The target is flagellar protein FlgN from a Poribacteria bacterium.

Target sequence: MEKDLNLLRNLIEVAHQQTGLMLQAVEAEETKTLLRLLKGREAILSRIAKLMREIDEIPADILNRLRVIAKLNQTLLRGIGLKRREIAEIMAKNDIAGKMASKYKGEKGETFPMFIDISVG

Starting nanobody, numbered sequentially along the chain: QVKLQESGGGLVQPGGSLRLSCASSVPLFSFLTMGWYRQAPGKQRELVAGIGSGGLTNYADSVKGRFTISRDDAKNTVFLQMNSLTTEDTAVYYCNAGRAGVDGYESYWGQGTQVTVSS

Structure prediction before any mutation:
């Protein structure tokens, strides 16, 4: 039980750092780096979710850290959305912008967990 | 006021090494995500290496294996060890710090230090 909580705290710290590096990548417009970090974070979040299901009572410090990550993730999603809007505006000034704009339905193809279920406490 | 100050740039021959330092006066250094960027003449600024608040690192493909980012939280300093330098590494190198703020993500930039790799 205590070993599981220590592992959980460590994984949450990794996810927090990954989210910070992702925000850095968005600001730097480094899409390949962002996508690599997204995949890595998905793996870490999956491990967090598995551990949390096996713990009867999640300590408040863990829940608070997850809330911090969730707020950072909202900032991350906002930053990604702004980049897509800027791209769409550039394309609208081009003669072929209409053909490119037909693809914006697929711009939602990036899907990953936003939150880990923390209702167990 | 300047919150990030880079040092350690200079002229070096191909194959040589340099160590860049960035001193931070941004509060709560240990909570910052730090990074090094570079900008060569006529090119856009690019992220070279990043380091999270707990030491997790990330590198651009072009520098992986040759550059090492590190941090010393006691000295509020981030470093970039650059080995096996080539002329393609010639650029102004900038230190960057980021964290969550009240209204979103806050980012700070240094003034840059010149690295020139030349015979």
């Amino acid at each position: 039980m205590e070993k599981d909580l220590n592992l959980l705290r460590n994984l949450i710290e990794v996810a927090h750092q990954q989210t910070g590096l992702m925000l850095q990548a968005v600001e730097a417009e480094e899409t390949k780096t962002l996508l690599r970090l997204l995949k890595g974070r998905e793996a870490i979040l999956s491990r967090i979710a598995k551990l949390m299901r096996e713990i009867d009572e999640i300590p408040a410090d863990i829940l608070n850290r997850l809330r911090v990550i969730a707020k950072l993730n909202q900032t991350l999603l906002r930053g990604i959305g702004l980049k897509r809007r800027e791209i769409a505006e550039i394309m609208a000034k081009n003669d072929i912008a209409g053909k490119m704009a037909s693809k914006y339905k697929g711009e939602k193809g990036e899907t990953f967990p936003m939150f880990i279920d923390i209702s167990v406490g | 006021q300047v919150k990030l100050q880079e040092s350690g740039g200079g002229l070096v021959q191909p194959g040589g090494s340099l160590r860049l330092s960035c001193a931070s006066s941004v509060p709560l250094f240990s909570f910052l995500t730090m990074g090094w960027y570079r900008q060569a003449p006529g090119k856009q600024r690019e992220l070279v290496a990043g380091i999270g608040s707990g030491g997790l690192t990330n590198y651009a493909d072009s520098v992986k294996g040759r550059f090492t980012i590190s941090r010393d939280d006691a000295k509020n300093t981030v470093f970039l060890q650059m080995n096996s330098l080539t002329t393609e590494d010639t650029a102004v190198y900038y230190c960057n710090a980021g964290r969550a703020g009240v209204d979103g993500y806050e980012s700070y930039w240094g003034q840059g230090t010149q690295v020139t790799v030349s015979s």

All structures and binding outcomes here are computed predictions, not measurements.

## Position 100

What happens when the binder's Ala100, in CDR3, changes to Ile? Predicted affinity is higher. Alanine only grazes the target's Leu72, while isoleucine packs against Gly20, Leu23 and Leu72, probably filling a hydrophobic patch that a methyl group leaves open. The binder's Val102 also gains packing on target Lys71 and a backbone hydrogen bond to Thr75. This candidate becomes the parent sequence.

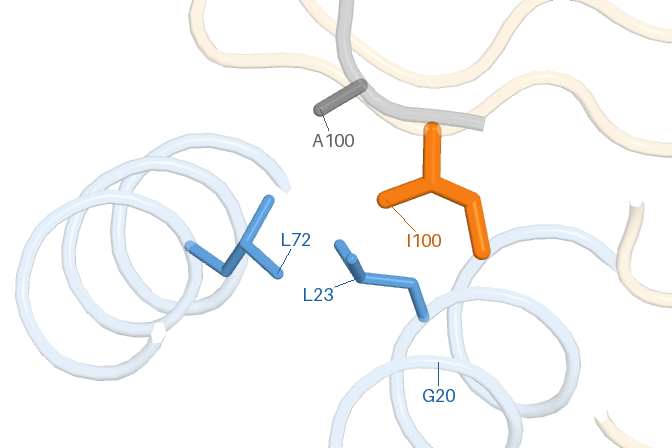
Ala100 to Ile, with the old side chain in gray, the new one in orange, and target Gly20, Leu23 and Leu72 in blue. Dashes in these pictures mark polar contacts in a single prediction; the description keeps to bonds found in a majority of the models.

## Positions 102 and 104

How do Val102 to Trp and Gly104 to Gln fare in CDR3? The candidate ranks far worse, with no reliable pose. In the parent, Val102 packs on target Lys71 and makes backbone hydrogen bonds with Thr75 and Arg78, while Gly104 brushes Thr75. Either larger side chain could disrupt that arrangement.

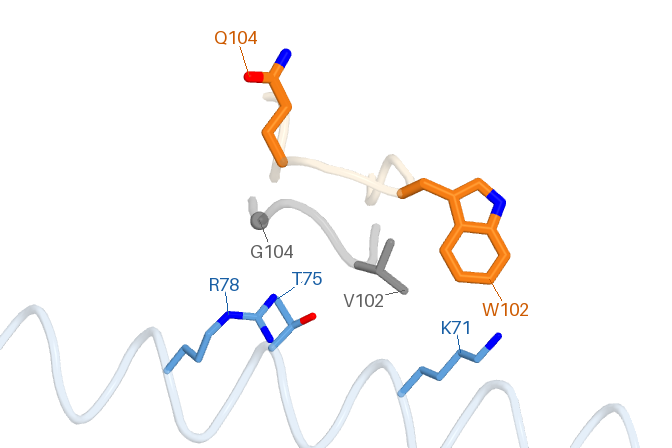
Val102 to Trp and Gly104 to Gln, overlaid on the parent's pose near target Lys71, Thr75 and Arg78.

## Position 53

What does Ser53 to Gly do in CDR2? Predicted affinity is much lower, and the binder cannot be placed confidently. The serine's faint contacts with target Glu13 and Gln17 do not explain this; it may help hold the loop's shape.

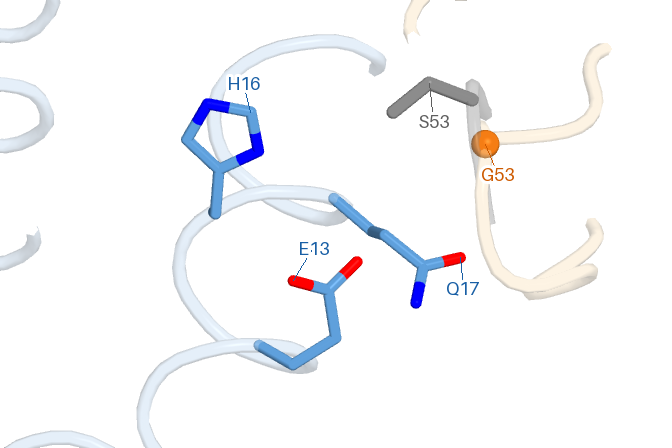
Ser53 to Gly beside target Glu13, His16 and Gln17.

## Positions 53 and 58

What about Ser53 to Thr with Asn58 to Gln, both in CDR2? The pair ranks far worse and leaves the pose uncertain. Ser53 lies at the edge of target Glu13 and Gln17, and Asn58 rests on Leu37. Both mutations keep the polar group and add one carbon, so the fit may be tight at either site.

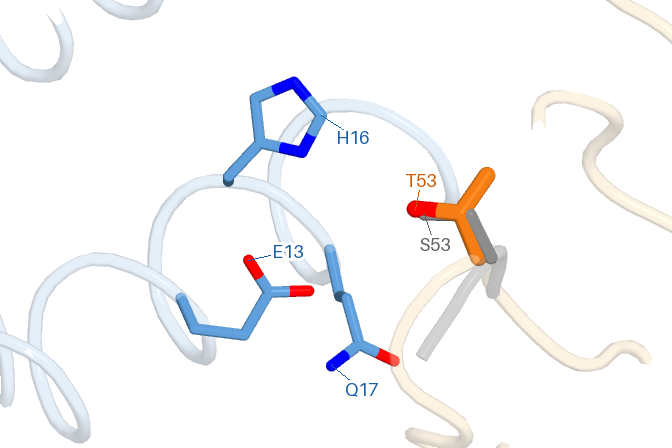
Ser53 to Thr, overlaid on the parent's pose near target Glu13, His16 and Gln17.

## Position 104

How does Gly104 to Arg do alone? Predicted affinity is far lower. Arginine, like glycine, scarcely reaches target Thr75, and Val102 loses its backbone hydrogen bond to that residue, although Asn58 gains a bond to target Arg36. CDR3 may need glycine's backbone freedom here, which would also fit the earlier glutamine result.

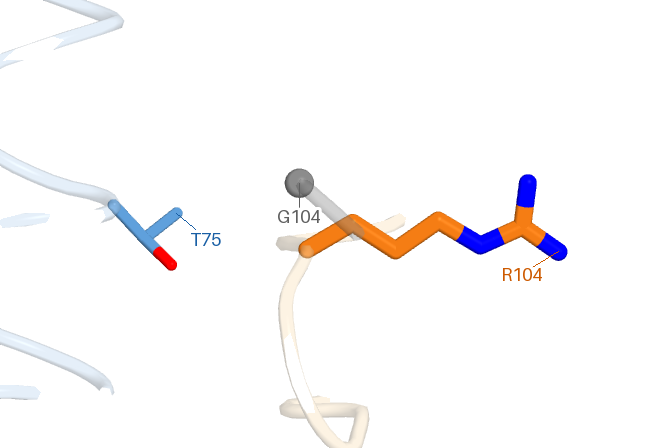
Gly104 to Arg near target Thr75.

## Positions 53 and 100

What comes of Ser53 to Gln plus Ile100 to Met? This candidate ranks much worse. Gln53 forms new hydrogen bonds to target Glu13 and His16, but Met100 gives up Gly20 and Leu23 to lie on Lys71 and Leu72. The binder's Val102 also loses its hold on target Lys71 and Thr75. The new bonds apparently fail to repay those losses.

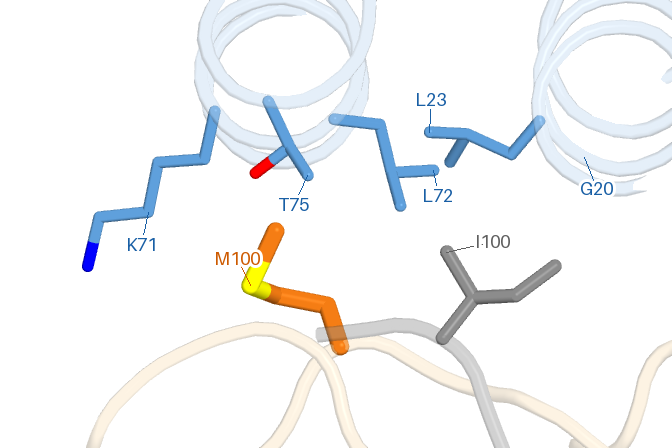
Ile100 to Met among target Gly20, Leu23, Lys71, Leu72 and Thr75.

## Positions 33 and 51

What follows from Thr33 to Arg in CDR1 and Ile51 to Met in CDR2? Predicted affinity is far lower, and no convincing pose emerges. The binder's Thr33 sits against target Gln24, while Ile51 only skims Leu21. A long, charged arginine may crowd the helix, though the methionine could also contribute.

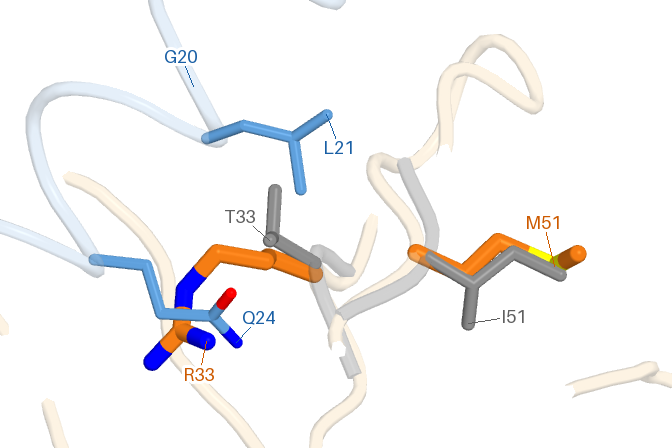
Thr33 to Arg and Ile51 to Met, overlaid on the parent's pose near target Gly20, Leu21 and Gln24.

## Positions 33 and 103

How does the binder respond to Thr33 to Leu with Asp103 to Ser in CDR3? It ranks far worse, without a dependable pose. Leucine replaces a compact side chain that packs on target Gln24, and serine removes a negative charge in faint contact with Arg78. This candidate cannot separate the two effects.

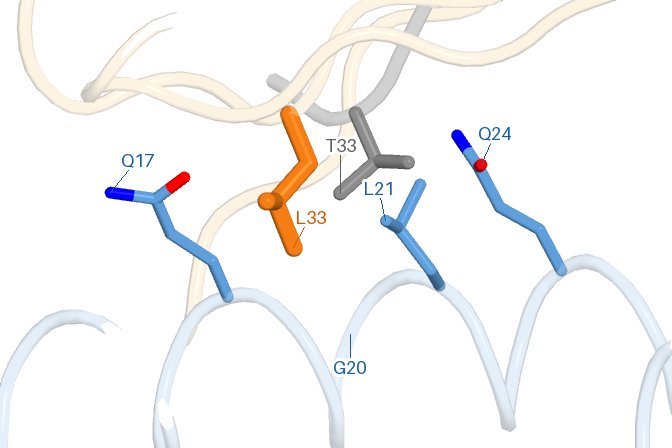
Binder Thr33 to Leu beside target Gln17, Gly20, Leu21 and Gln24.

## Positions 54 and 58

What do Gly54 to Leu and Asn58 to Gln do to CDR2? The candidate ranks worse and binds in a different modelled pose. Gly54's backbone hydrogen bond to target Gln17 disappears, and Leu54 instead packs on Ile12, Glu13, His16, Arg65 and Val68. Residue 58 moves from target Leu37 to Phe115. These contacts belong to a relocated interface, so they say little about the original site.

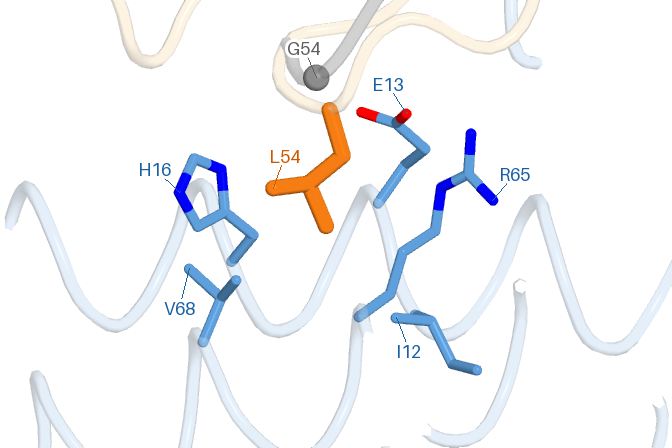
Gly54 to Leu, with the old binder overlaid on the new pose near target Ile12, Glu13, His16, Arg65 and Val68.

## Positions 30 and 52

What happens with Ser30 to Gln in CDR1 and Gly52 to Ala in CDR2? Predicted affinity is higher. Alanine packs on target Gln17 and Leu21, which glycine hardly reaches, although Gly54 loses its backbone bond to Gln17. Residue 30 makes no consistent contact either way, so the added methyl is the likelier cause, though it is not tested alone. Both mutations join the parent sequence.

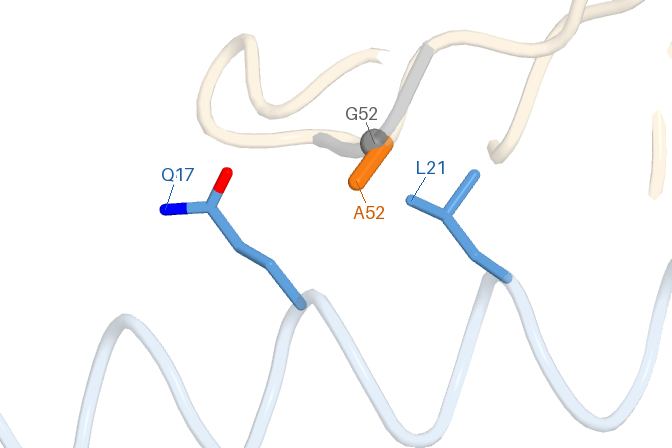
Gly52 to Ala beside target Gln17 and Leu21.

## Positions 56 and 58

Where do Leu56 to Ala and Asn58 to Phe leave CDR2? Predicted affinity is much lower, with the pose unresolved. Leu56 packs on target Gln17, Gln18 and Leu21, a surface alanine is probably too short to cover. Phenylalanine also puts a bulky ring where asparagine lightly meets target Leu21, Thr33, Arg36 and Leu37.

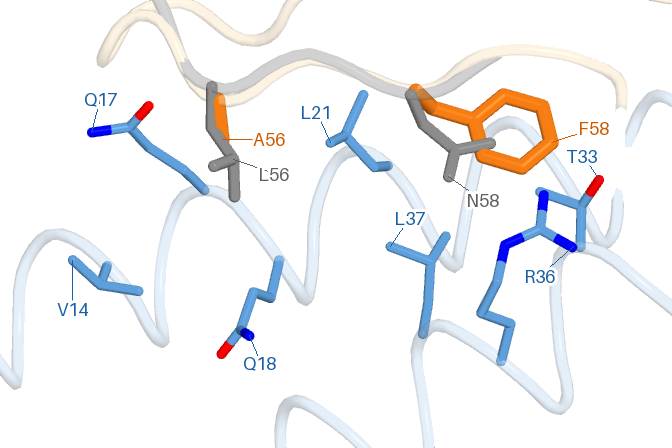
Leu56 to Ala and Asn58 to Phe, overlaid on the parent's pose near target Gln17, Gln18, Leu21, Arg36 and Leu37.

## Position 58

What does Asn58 to Met do by itself? It ranks far worse. Methionine packs on target Leu21 and Leu37 more closely than asparagine, but contacts around Gln24 rearrange. The binder's Tyr37 and Asn96 gain hydrogen bonds to that target residue, while Met34 loses its backbone bond and Tyr105 its packing there. The longer side chain may shift the whole binder.

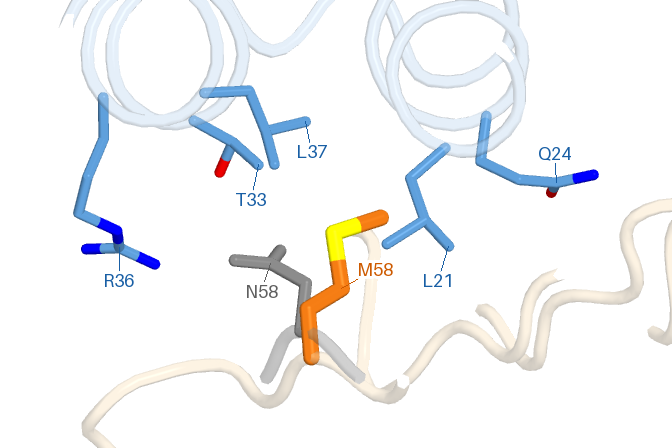
Asn58 to Met among target Leu21, Gln24, Thr33, Arg36 and Leu37.

## Position 52

And Ala52 to Leu? Predicted affinity is far lower, and the pose changes. Alanine rests on target Gln17 and Leu21, whereas leucine ends up against Glu13. The original space seems to hold a methyl group but little more.

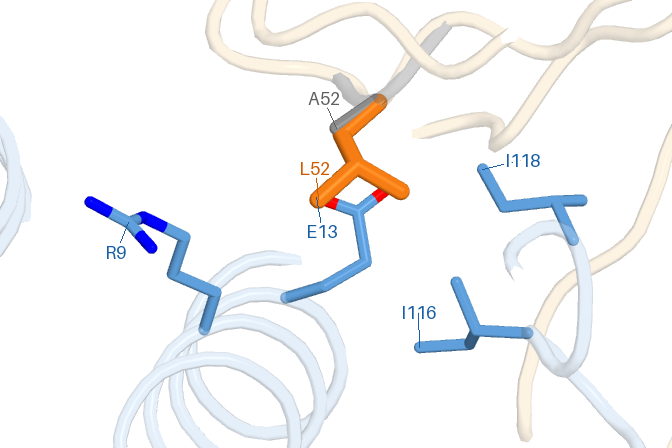
Ala52 to Leu, with the old binder overlaid on the new pose near target Arg9, Glu13, Ile116 and Ile118.

## Positions 33 and 105

How do Thr33 to Ser in CDR1 and Tyr105 to Arg in CDR3 turn out? They rank far worse, yielding no trustworthy pose. The parent's Tyr105 lies across target Leu23, Gln24 and Glu27 and hydrogen-bonds to Gln24. Arginine could pair with Glu27 but lacks the broad ring, and serine removes a methyl from another residue packing on Gln24.

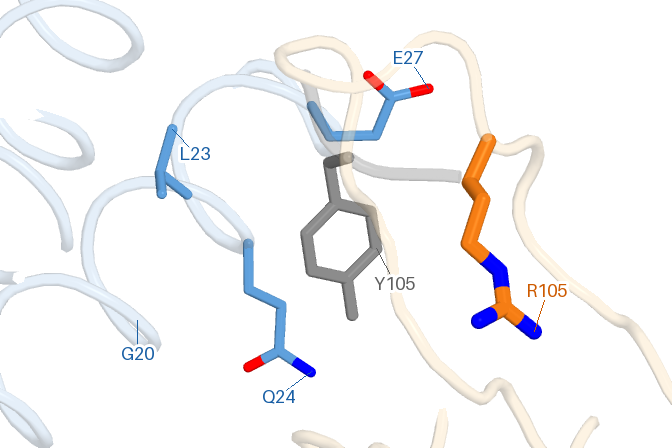
Tyr105 to Arg, overlaid on the parent's pose near target Gly20, Leu23, Gln24 and Glu27.

## Positions 54 and 58 again

What is the effect of Gly54 to Thr with Asn58 to Asp? Predicted affinity is much lower, and the placement is uncertain. The parent's Gly54 lightly touches target Glu13 and Gln17, and Asn58 lies near Arg36, which might attract aspartate. Those contacts don't explain the result, though branched threonine could strain the CDR2 turn.

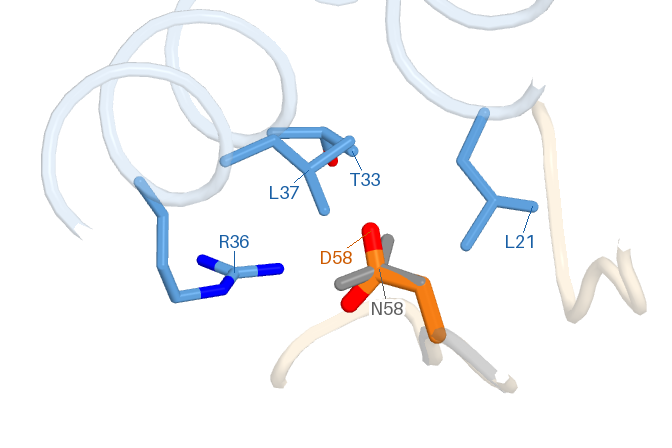
Asn58 to Asp, overlaid on the parent's pose near target Leu21, Thr33, Arg36 and Leu37.

## Position 101

What does Gly101 to Ala change in CDR3? The candidate ranks about the same. Glycine grazes target Thr75, and alanine grazes Thr75 and Leu72, so the methyl seems tolerated without adding useful packing. The parent keeps its glycine.

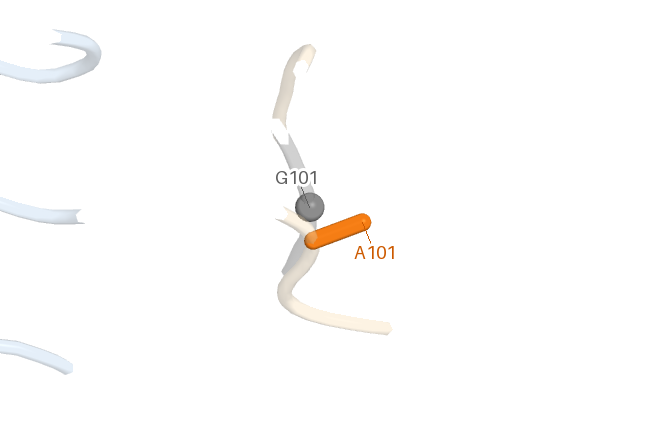
Gly101 to Ala, with no target residue close enough to draw.

## Positions 35 and 55

How about Gly35 to Gln in CDR1 with Gly55 to Asp in CDR2? The pair ranks far worse, and no clear pose is found. Gly35 sits just within reach of target Gln24, and Gly55's backbone hydrogen-bonds to Gln17. A side chain at either position may obstruct this close approach.

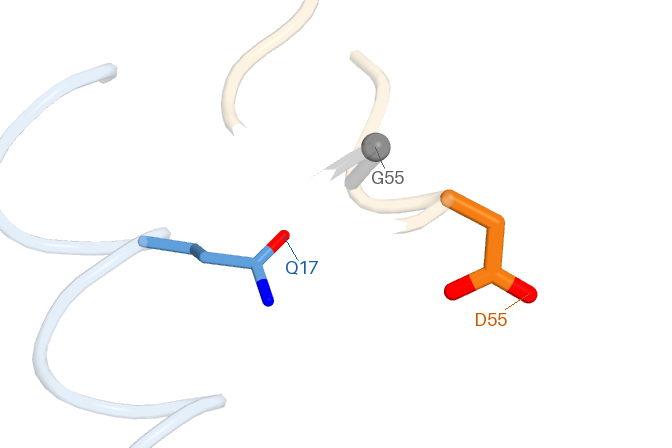
Gly55 to Asp, overlaid on the parent's pose near target Gln17.

## Positions 34 and 103

What happens with Met34 to Leu in CDR1 and Asp103 to Ser in CDR3? Predicted affinity is higher. Residue 34 keeps its backbone hydrogen bond to target Gln24, and residue 103 has no lasting contact before or after. Nearby, the binder's Leu32 gains packing on target Gly20 and Leu72, and its Thr33 on Gly20, while Val102 loses its bond to Arg78. CDR1 may settle closer to the helix, but neither mutation can be credited alone. Both enter the parent sequence.

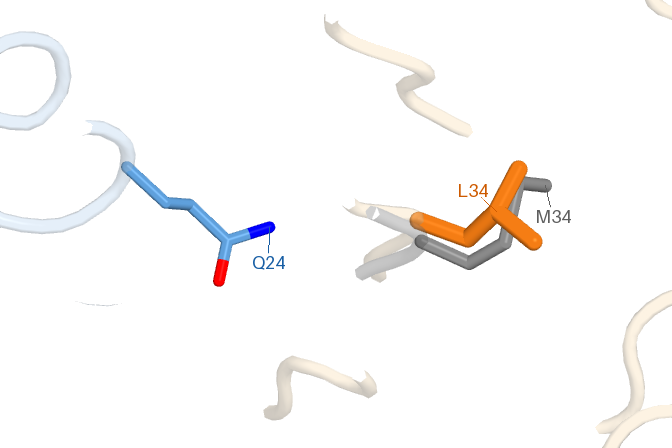
Met34 to Leu beside target Gln24.

## Positions 52 and 58

What do Ala52 to Thr and Asn58 to Leu bring to CDR2? The candidate ranks far worse. Thr52 keeps alanine's packing and adds a hydrogen bond to target Gln17, while Leu58 trades asparagine's bond to Arg36 for packing on target Leu21 and Thr33. Framework Leu47 loses contact with target Gln24 and Ala28, suggesting that the added bulk unseats the binder.

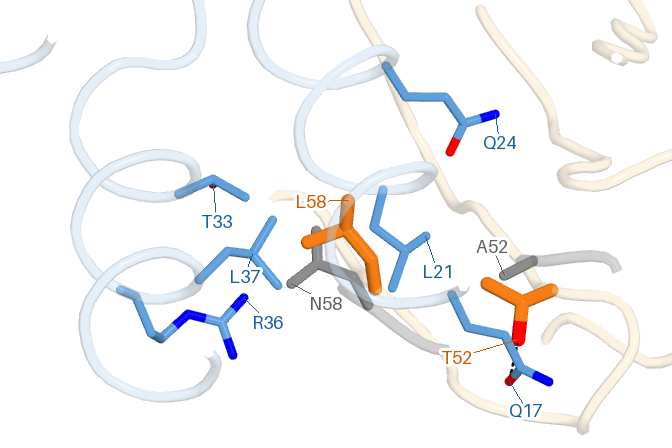
Ala52 to Thr and Asn58 to Leu among target Gln17, Leu21, Gln24, Thr33, Arg36 and Leu37.

## What FlgN wants from a binder

The best design carries Ser30 to Gln, Met34 to Leu, Gly52 to Ala, Ala100 to Ile and Asp103 to Ser. It ranks far better than the start and has a confidently predicted interface.

Final sequence: QVKLQESGGGLVQPGGSLRLSCASSVPLFQFLTLGWYRQAPGKQRELVAGIASGGLTNYADSVKGRFTISRDDAKNTVFLQMNSLTTEDTAVYYCNAGRIGVSGYESYWGQGTQVTVSS

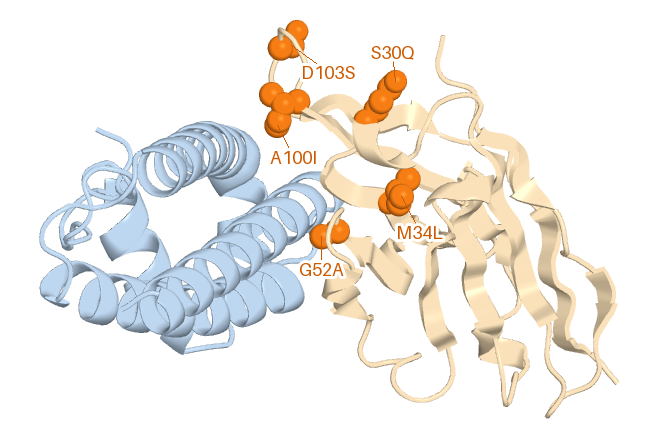
The final complex, with the target in pale blue, the binder in pale orange and the mutated side chains as orange spheres.

The predictions favor close packing along the target helix from Gln17 to Ala28. On the binder, that means hydrophobic Leu32 and Ile100 against target Leu72, aromatic Tyr105 across Leu23, Gln24 and Glu27, and Leu56 over Gln17, Gln18 and Leu21. Framework Tyr37 and Leu47 cover target Ala28. Backbone hydrogen bonds run from binder residue 34 to target Gln24, and from residues 54 to 56 to Gln17.

Elsewhere the predictions favor keeping the binder's small side chains: threonine at 33, alanine at 52, serine at 53, glycine at 54, 55 and 104, and asparagine at 58, within reach of target Arg36. Several of these are only tested in pairs, so their individual roles are less certain. The main thing to avoid is extra bulk in CDR2 or at 104, where even new contacts come with a disturbed interface and lower predicted affinity.